Student: What is the target, and where does the binder sit?

Tutor: It is a MerR-family DNA-binding response regulator from Colwellia. The site spans several helices and neighbouring loops, and a helical minibinder of 64 residues lies across them. All structures and outcomes here are computed predictions, not experimental measurements.

Student: The target's sequence is: MDISKKSLLTPAEAAKLLHVAPTTIRHWAQIGRLPFISTPGGHRRFDRNDILSLMSTPKINVKNDFSILIIEDDKEFADMLTQFLENLFPYAKIKIAYNPFDAGDLLHTVKPDVVMLDLMMVGMDGFSICHRIKSTPATANIIVIAMTGALTDDNVSRIVALGAETCFGKPLNFTLLEKTIKQLVEQKKATS

The starting binder is: MIKFDKSTKKELKLILRMASHQTGKPFTEDDLTDEERELVNNLVNAGIYFSFLFEVILDIVKER

The two are predicted to dock like this:
């Protein structure tokens, strides 16, 4: 059977494409890591494009003027997040503000395209920072992606009402974060 | 013991730091079994996105 032409794959066929054991595919399906559909007989099938998308390697060619500011007081997390983003977007300029005072300065000097904002910083809540960004004409067009250890419907509704693009729970889902930032980069290219 | 090449070691070090930080569970490269090391190498050789490799490692750390 030519796997390259099937739209739906068995666990064994998906495993062959990914160079893993079929039991690994079944495990990923069981824990929600890999989307699937069920046949009438209860067997799992995997969309070929979903499997191939895990192997897609085109790197985003981000111009030198695409920039991300991370506002996060956990220095170890901010450093690791910076390195993750550098791996995902190697041409992006990434800066960190470890406190609200430095955030205020860097918002104006860096002029970031995107702010990744921790809502639960010591000394100033992130809701106030998002409000200030969105209510100040010089910074109102900056895209705010919020991050929080307390992902509740109330917190999400509140930060989105203040103008955030979206809100991520910690621990971060880096697959979803990558997709979100890729979409924002594509939007920026289309409008600039 | 299955070994990793230089670039895989660099990425895995970062992934394990983040997974350990997010779970609160100390975990280093030496904690991976040979089966887990083979899985990582297979995913790297298949050209898997860095973000998905992180998700796989995170699941391993959580299950320990």
């Amino acid at each position: 059977m030519d796997i390259s032409k099937k739209s739906l794959l068995t666990p064994a066929e998906a495993a062959k494409l990914l160079h893993v054991a079929p039991t690994t595919i079944r495990h990923w399906a069981q824990i929600g890591r890999l989307p699937f559909i069920s046949t009438p007989g209860g067997h799992r099938r995997f969309d070929r494009n979903d499997i191939l998308s895990l192997m897609s390697t085109p790197k985003i060619n981000v111009k030198n003027d695409f920039s991300i500011l991370i506002i996060e007081d956990d220095k170890e997390f901010a450093d690791m997040l910076t390195q993750f983003l550098e791996n995902l977007f190697p041409y992006a300029k990434i800066k960190i503000a470890y406190n609200p005072f430095d955030a205020g300065d860097l918002l104006h000097t860096v002029k970031p395209d995107v702010v990744m904002l921790d809502l639960m910083m010591v000394g100033m809540d992130g809701f106030s920072i998002c409000h200030r960004i969105k209510s100040t004409p010089a910074t109102a067009n900056i895209i705010v992606i919020a991050m929080t250890g307390a992902l509740t419907d109330d917190n999400v509704s509140r930060i989105v009402a203040l103008g955030a693009e979206t809100c991520f729970g910690k621990p971060l889902n880096f697959t979803l974060l990558e997709k979100t930032i890729k979409q924002l980069v594509e939007q920026k290219k289309a409008t600039s | 013991m299955i070994k990793f090449d230089k670039s895989t070691k660099k990425e895995l070090k970062l992934i394990l730091r983040m997974a350990s930080h997010q779970t609160g569970k100390p975990f280093t490269e030496d904690d991976l079994t040979d089966e887990e090391r083979e899985l990582v190498n297979n995913l790297v050789n298949a050209g898997i996105y860095f973000s998905f490799l992180f998700e796989v490692i995170l699941d391993i750390v959580k299950e320990r």

What does D to Y at position 59, in the binder's third helix, do?

Tutor: It scores below the parent, meaning the best design so far, which is replaced only when a trial scores above it. Binder D59 rests against target I31 and forms a salt bridge with target R33. The variant cannot be placed reliably, but a bulky ring may fit poorly here.

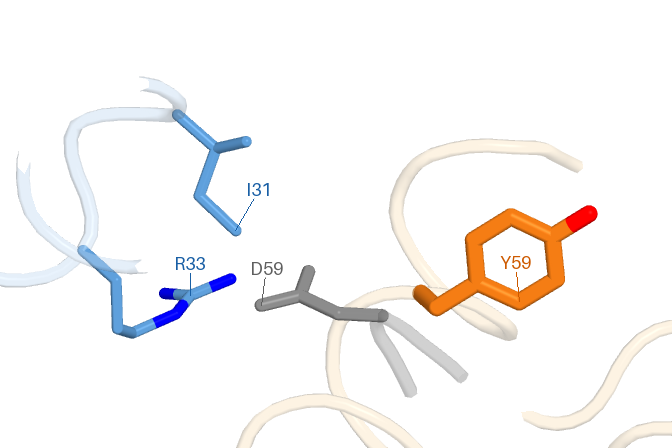
D to Y at position 59 is overlaid on the parent's pose, with the old side chain gray, the new one orange, and target I31 and R33 blue. Each close-up shows one of several predicted models, with close polar atoms joined by dashes; the description keeps to bonds found in a majority of the models.

Student: What about I to L at position 48, in the loop, with E to M at position 55, in helix 3?

Tutor: The pair scores about level with the parent. Binder I48 lies against target L54 and M55, whereas leucine only grazes the surface. Methionine still touches target R33 but loses glutamate's salt bridge to it and a hydrogen bond to target F174's backbone. The binder shifts, which may compensate.

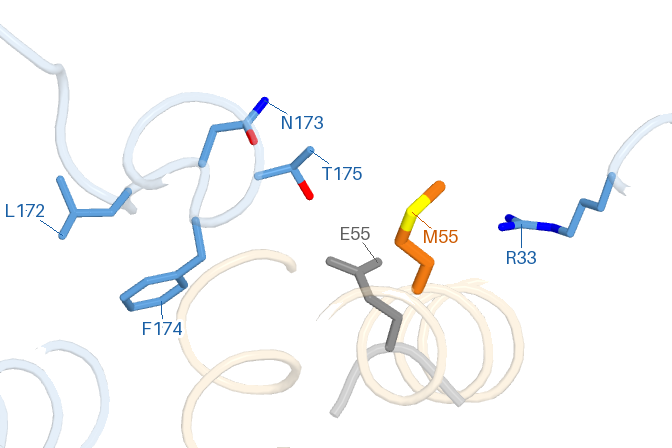
E to M at position 55 is shown with target R33 and F174.

Student: And M to E at position 18, in helix 1, with A to Y at position 46, in helix 2?

Tutor: That scores far below the parent. Binder M18 nestles among target F77, M80, F84 and F174, while binder A46 hardly reaches the target. Burying a charge in that greasy patch is probably costly, but the variant's placement is uncertain and the tyrosine may contribute.

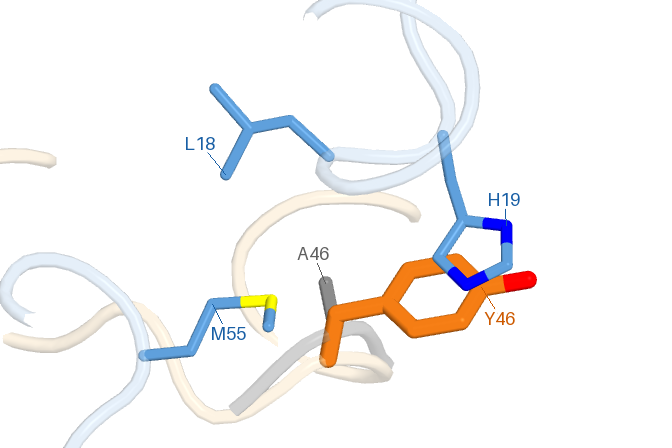
A to Y at position 46 is overlaid on the parent's pose near target L18, H19 and M55.

Student: How do E to Q at position 55 and E to A at position 63, both in helix 3, fare?

Tutor: Together they score below the parent, with no dependable placement. Glutamine lacks the charge to pair with target R33, and alanine cannot keep binder E63's hydrogen bond to target H27. The earlier methionine variant tolerates losing that salt bridge, so charge alone is a doubtful explanation.

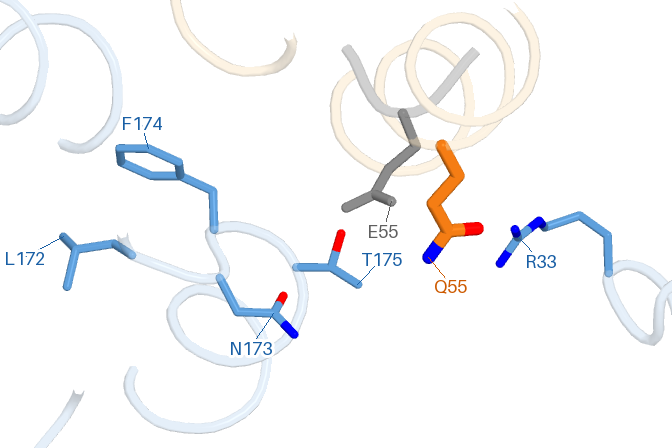
E to Q at position 55 appears beside target R33 and F174.

Student: What about N to E at position 42, in helix 2, with Y to S at position 49, in the loop?

Tutor: This scores above the parent, and both changes carry forward. Glutamate loses asparagine's hydrogen bond to target H19's backbone. Tyrosine lies along target S56 and T57 and bonds backbone to backbone with target L54, while serine only brushes that stretch. These lost contacts do not explain the gain.

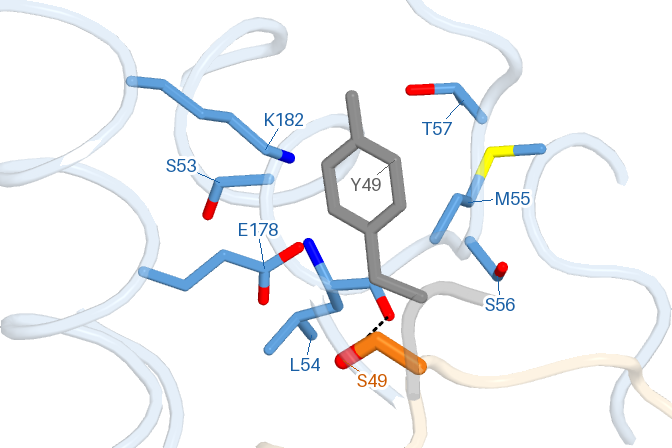
Y to S at position 49 is shown with target S53 through T57.

Student: And D to T at position 59?

Tutor: It scores roughly even with the parent, so aspartate stays. In this parent, binder D59 has no consistent contact, while threonine hydrogen-bonds to target R33. A small polar residue seems acceptable where tyrosine is not.

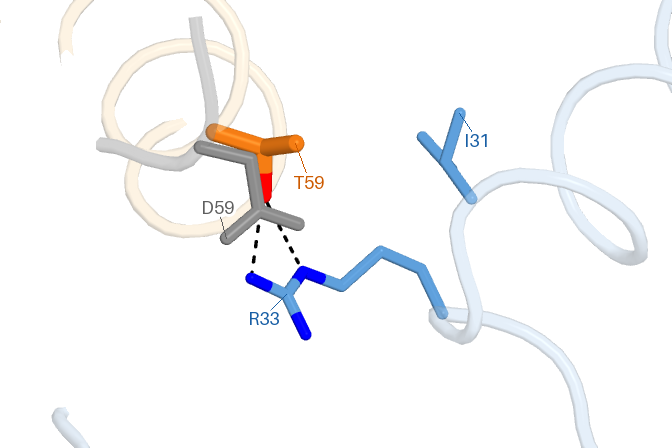
D to T at position 59 appears with target I31 and R33.

Student: What happens with E to N at position 42?

Tutor: It scores far above the parent and is kept. Glutamate has no stable partner, whereas asparagine again touches target H19 and bonds to its backbone, plausibly because an amide can donate a hydrogen bond. Binder A46 also settles against target L18 and H19, and binder L43 against target V20. Only serine 49 now differs from the start, so that change is favorable on its own.

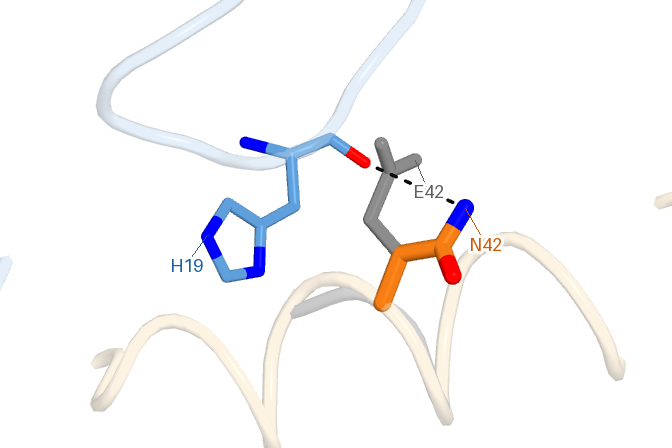
E to N at position 42 is shown by target H19, with the old binder overlaid on the new pose.

Student: How about F to D at position 52 with F to E at position 54, in helix 3?

Tutor: They score far below the parent. Binder F52 contacts target W28, R33 and L54, and binder F54 meets target F84 and F174. In a shifted pose, aspartate pairs with target R33 and glutamate bonds to target T175. Those polar links apparently cannot replace the aromatic packing.

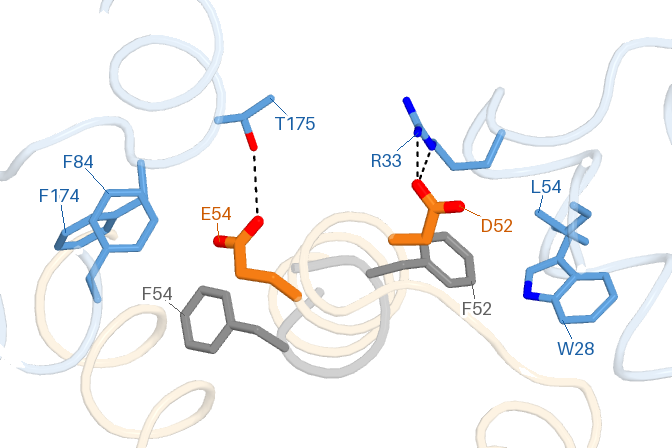
F to D at position 52 and F to E at position 54 appear with target W28, R33, F84 and F174.

Student: And L to R at position 14 with Q to K at position 22, in helix 1?

Tutor: This trial scores far below the parent. Binder L14 leans on target Q83 and F84, and binder Q22 on target P171. Positive charges may suit these uncharged surfaces poorly, but there is no trustworthy pose, and neither change is isolated.

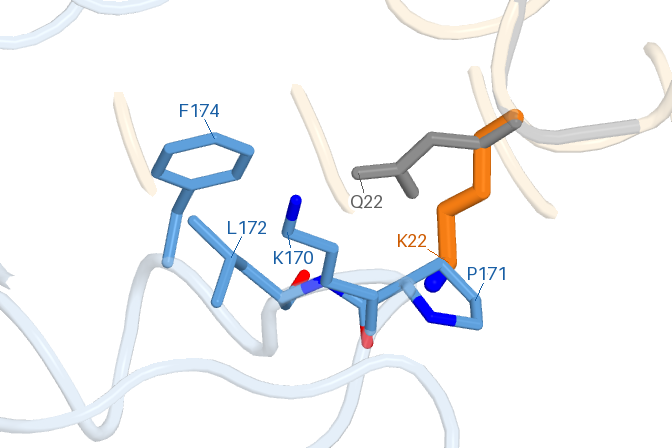
Q to K at position 22 is overlaid on the parent's pose near target K170 and P171.

Student: What does N to Y at position 42 do?

Tutor: Tyrosine scores far below the parent. It finds no lasting contact, the bond to target H19 disappears, and binder A46 leaves target L18 and H19. Taken with glutamate, this suggests the position needs asparagine's compact amide.

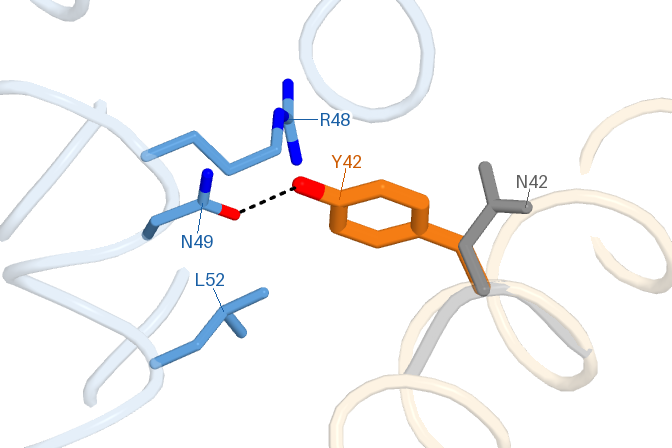
N to Y at position 42 is shown with target R48, N49 and L52, with the old binder overlaid on the new pose.

Student: What about L to P at position 14 with F to M at position 54?

Tutor: The pair scores below the parent. Methionine keeps phenylalanine's contacts with target F84 and F174, while proline only skims leucine's partners, target Q83 and F84. Proline also tends to disrupt helices, making it a plausible but unproven cause.

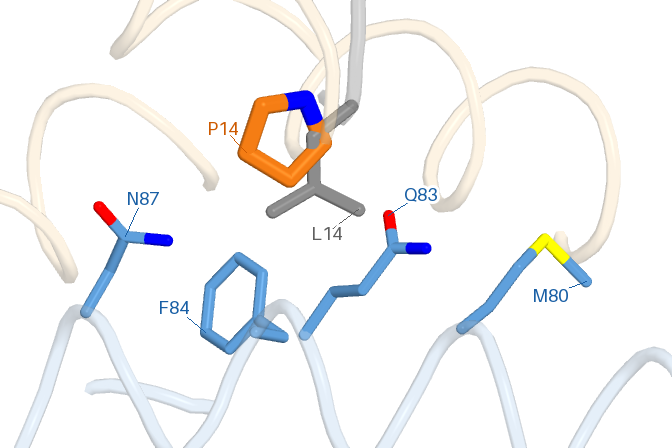
L to P at position 14 appears with target Q83, F84 and N87.

Student: And G to I at position 47, in the loop, with F to L at position 54?

Tutor: That scores far below the parent and cannot be positioned with confidence. Binder G47 shares a backbone hydrogen bond with target S56, and branched isoleucine may resist the turn glycine allows. Leucine may also fit target F84 and F174 less well than a ring.

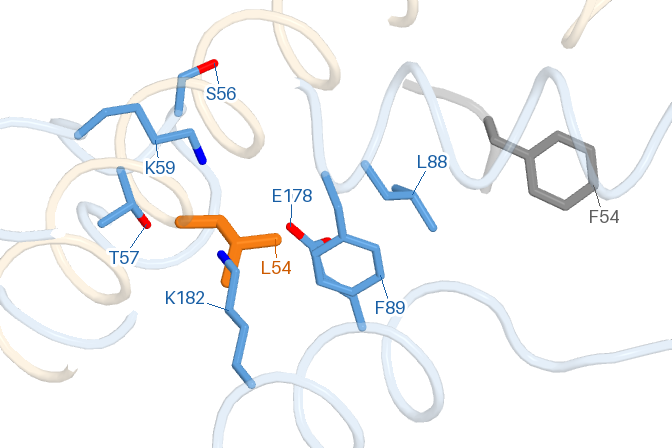
F to L at position 54 is overlaid on the parent's pose, with target L88, F89 and E178.

Student: How does N to W at position 45, in helix 2, fare?

Tutor: It scores far below the parent. Asparagine scarcely reaches target H19, and tryptophan gains no steady partner. Farther away, binder L14 and M18 both lose target F84, and binder M18 loses target F77. The harm may be indirect, since the local contacts do not explain it.

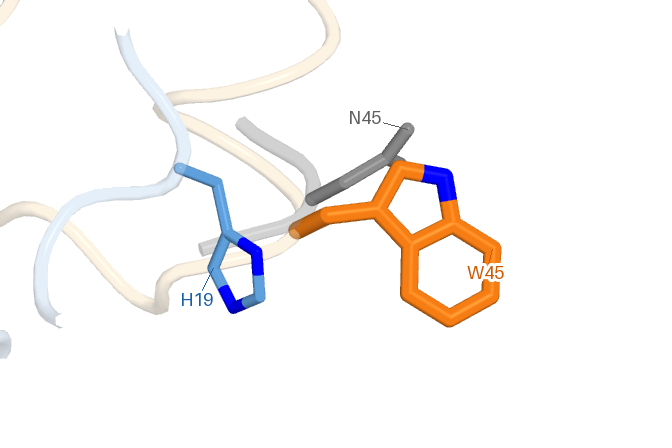
N to W at position 45 is shown with target H19.

Student: And R to E at position 17, in helix 1?

Tutor: Glutamate scores below the parent. Arginine lies against target M80, which glutamate hardly touches. Target E76 and D79 are nearby, so charge repulsion probably adds to the cost.

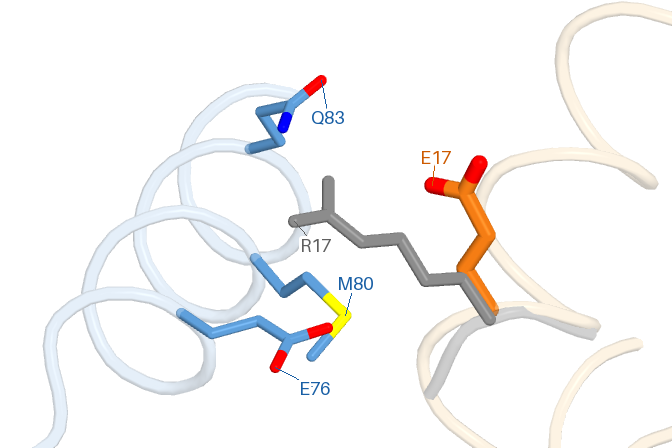
R to E at position 17 appears with target E76, M80 and Q83.

Student: What about G to W at position 47 with S to F at position 49?

Tutor: Together they score far below the parent. Phenylalanine spreads over target L54 through T57, but the loop loses glycine's hydrogen bond to target S56 and those serine makes to target L54 in this parent. Bulk seems a poor substitute for these backbone bonds.

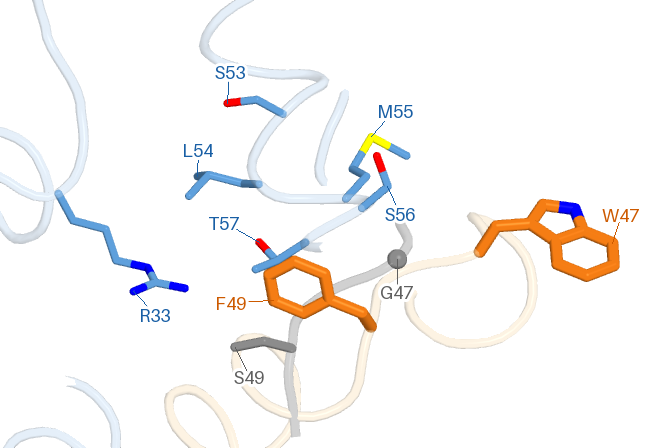
G to W at position 47 and S to F at position 49 are shown with target S53 through T57.

Student: And L to F at position 14 with S to A at position 49?

Tutor: This scores far below the parent, and its placement is unreliable. Phenylalanine may crowd target Q83 and F84, where leucine fits, and alanine lacks serine's hydroxyl for bonding to target L54's backbone. Either could be responsible.

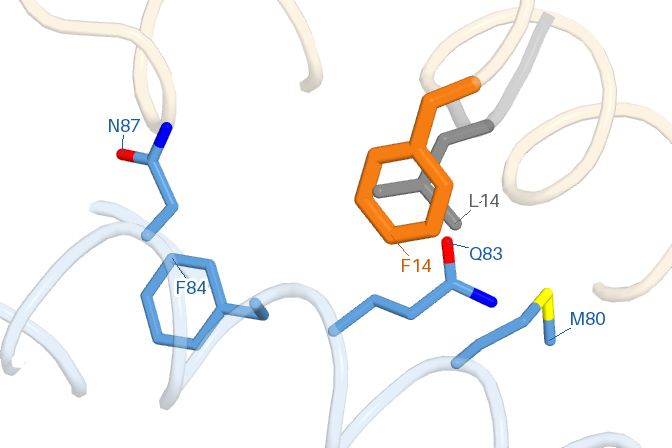
L to F at position 14 appears with target M80, Q83 and F84.

Student: What does A to N at position 46 do?

Tutor: It scores about the same as the parent, so alanine stays. Alanine touches target L18 and H19, while asparagine keeps only the latter and adds a hydrogen bond to it. The trade appears even.

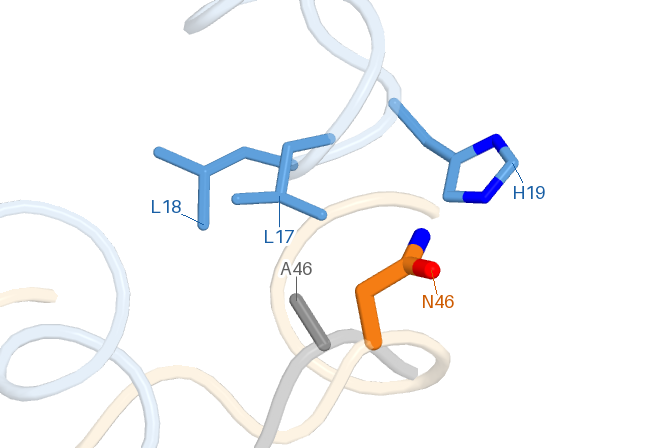
A to N at position 46 is shown with target L17, L18 and H19.

Student: And A to S at position 46 with S to N at position 49?

Tutor: The pair scores above the parent and is kept. Binder S46 replaces alanine's packing with hydrogen bonds to target H19 and the backbone of target L18. Binder N49 retains the bonds to target L54 and also reaches the backbone of target S53 and S56. Either change may supply the gain. Helix 1 contacts also rearrange, but similar shifts occur in variants that score far below their parent.

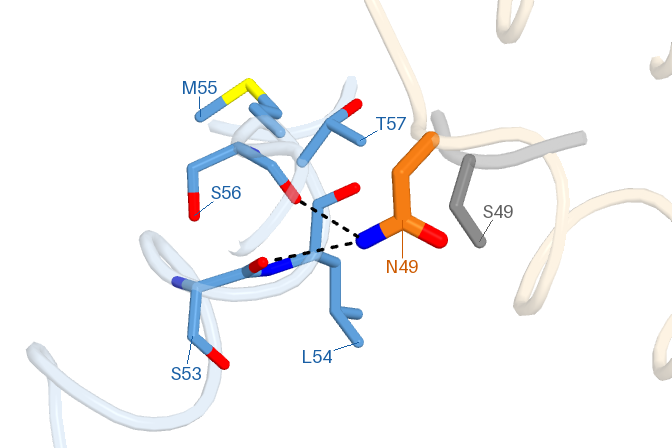
S to N at position 49 appears with target S53, L54 and S56.

Student: Which design comes out best overall?

Tutor: That one. It scores far above the start and has a confidently predicted interface, yet differs only by A to S at position 46 and Y to N at position 49.

Its sequence is: MIKFDKSTKKELKLILRMASHQTGKPFTEDDLTDEERELVNNLVNSGINFSFLFEVILDIVKER

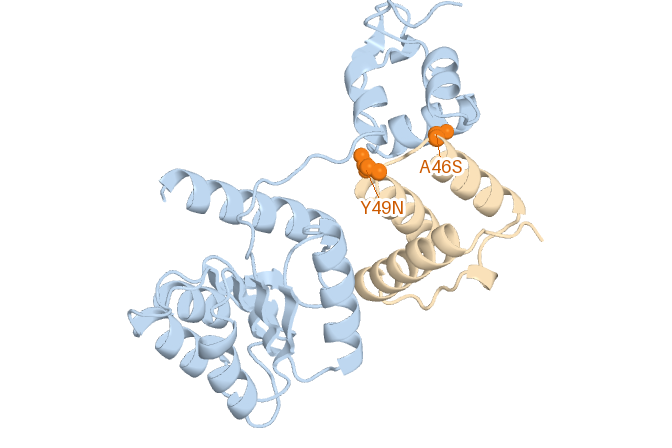
The whole complex shows the target in pale blue and the binder in pale orange, with the changed binder side chains, S46 and N49, as orange spheres.

Student: So what does this target want from a binder?

Tutor: The predictions favor hydrophobic side chains on its two greasy patches: binder L14, M18 and F54 around target M80, F84 and F174, and binder F52 against target W28 and L54. That evidence comes from paired changes, so individual contributions are uncertain.

They also favor compact polar residues that reach the target's backbone: asparagine at binder position 42 for target H19, and serine at 46 together with asparagine at 49. Arginine at binder position 17 suits the acidic target E76 and D79, and glycine is the safest choice at binder position 47. Salt bridges to target R33 seem more negotiable.

On the binder, the predictions argue against charges in the hydrophobic patches, glutamate at 17 or 42, proline at 14, and large aromatic rings at 42, 45, 49 or 59.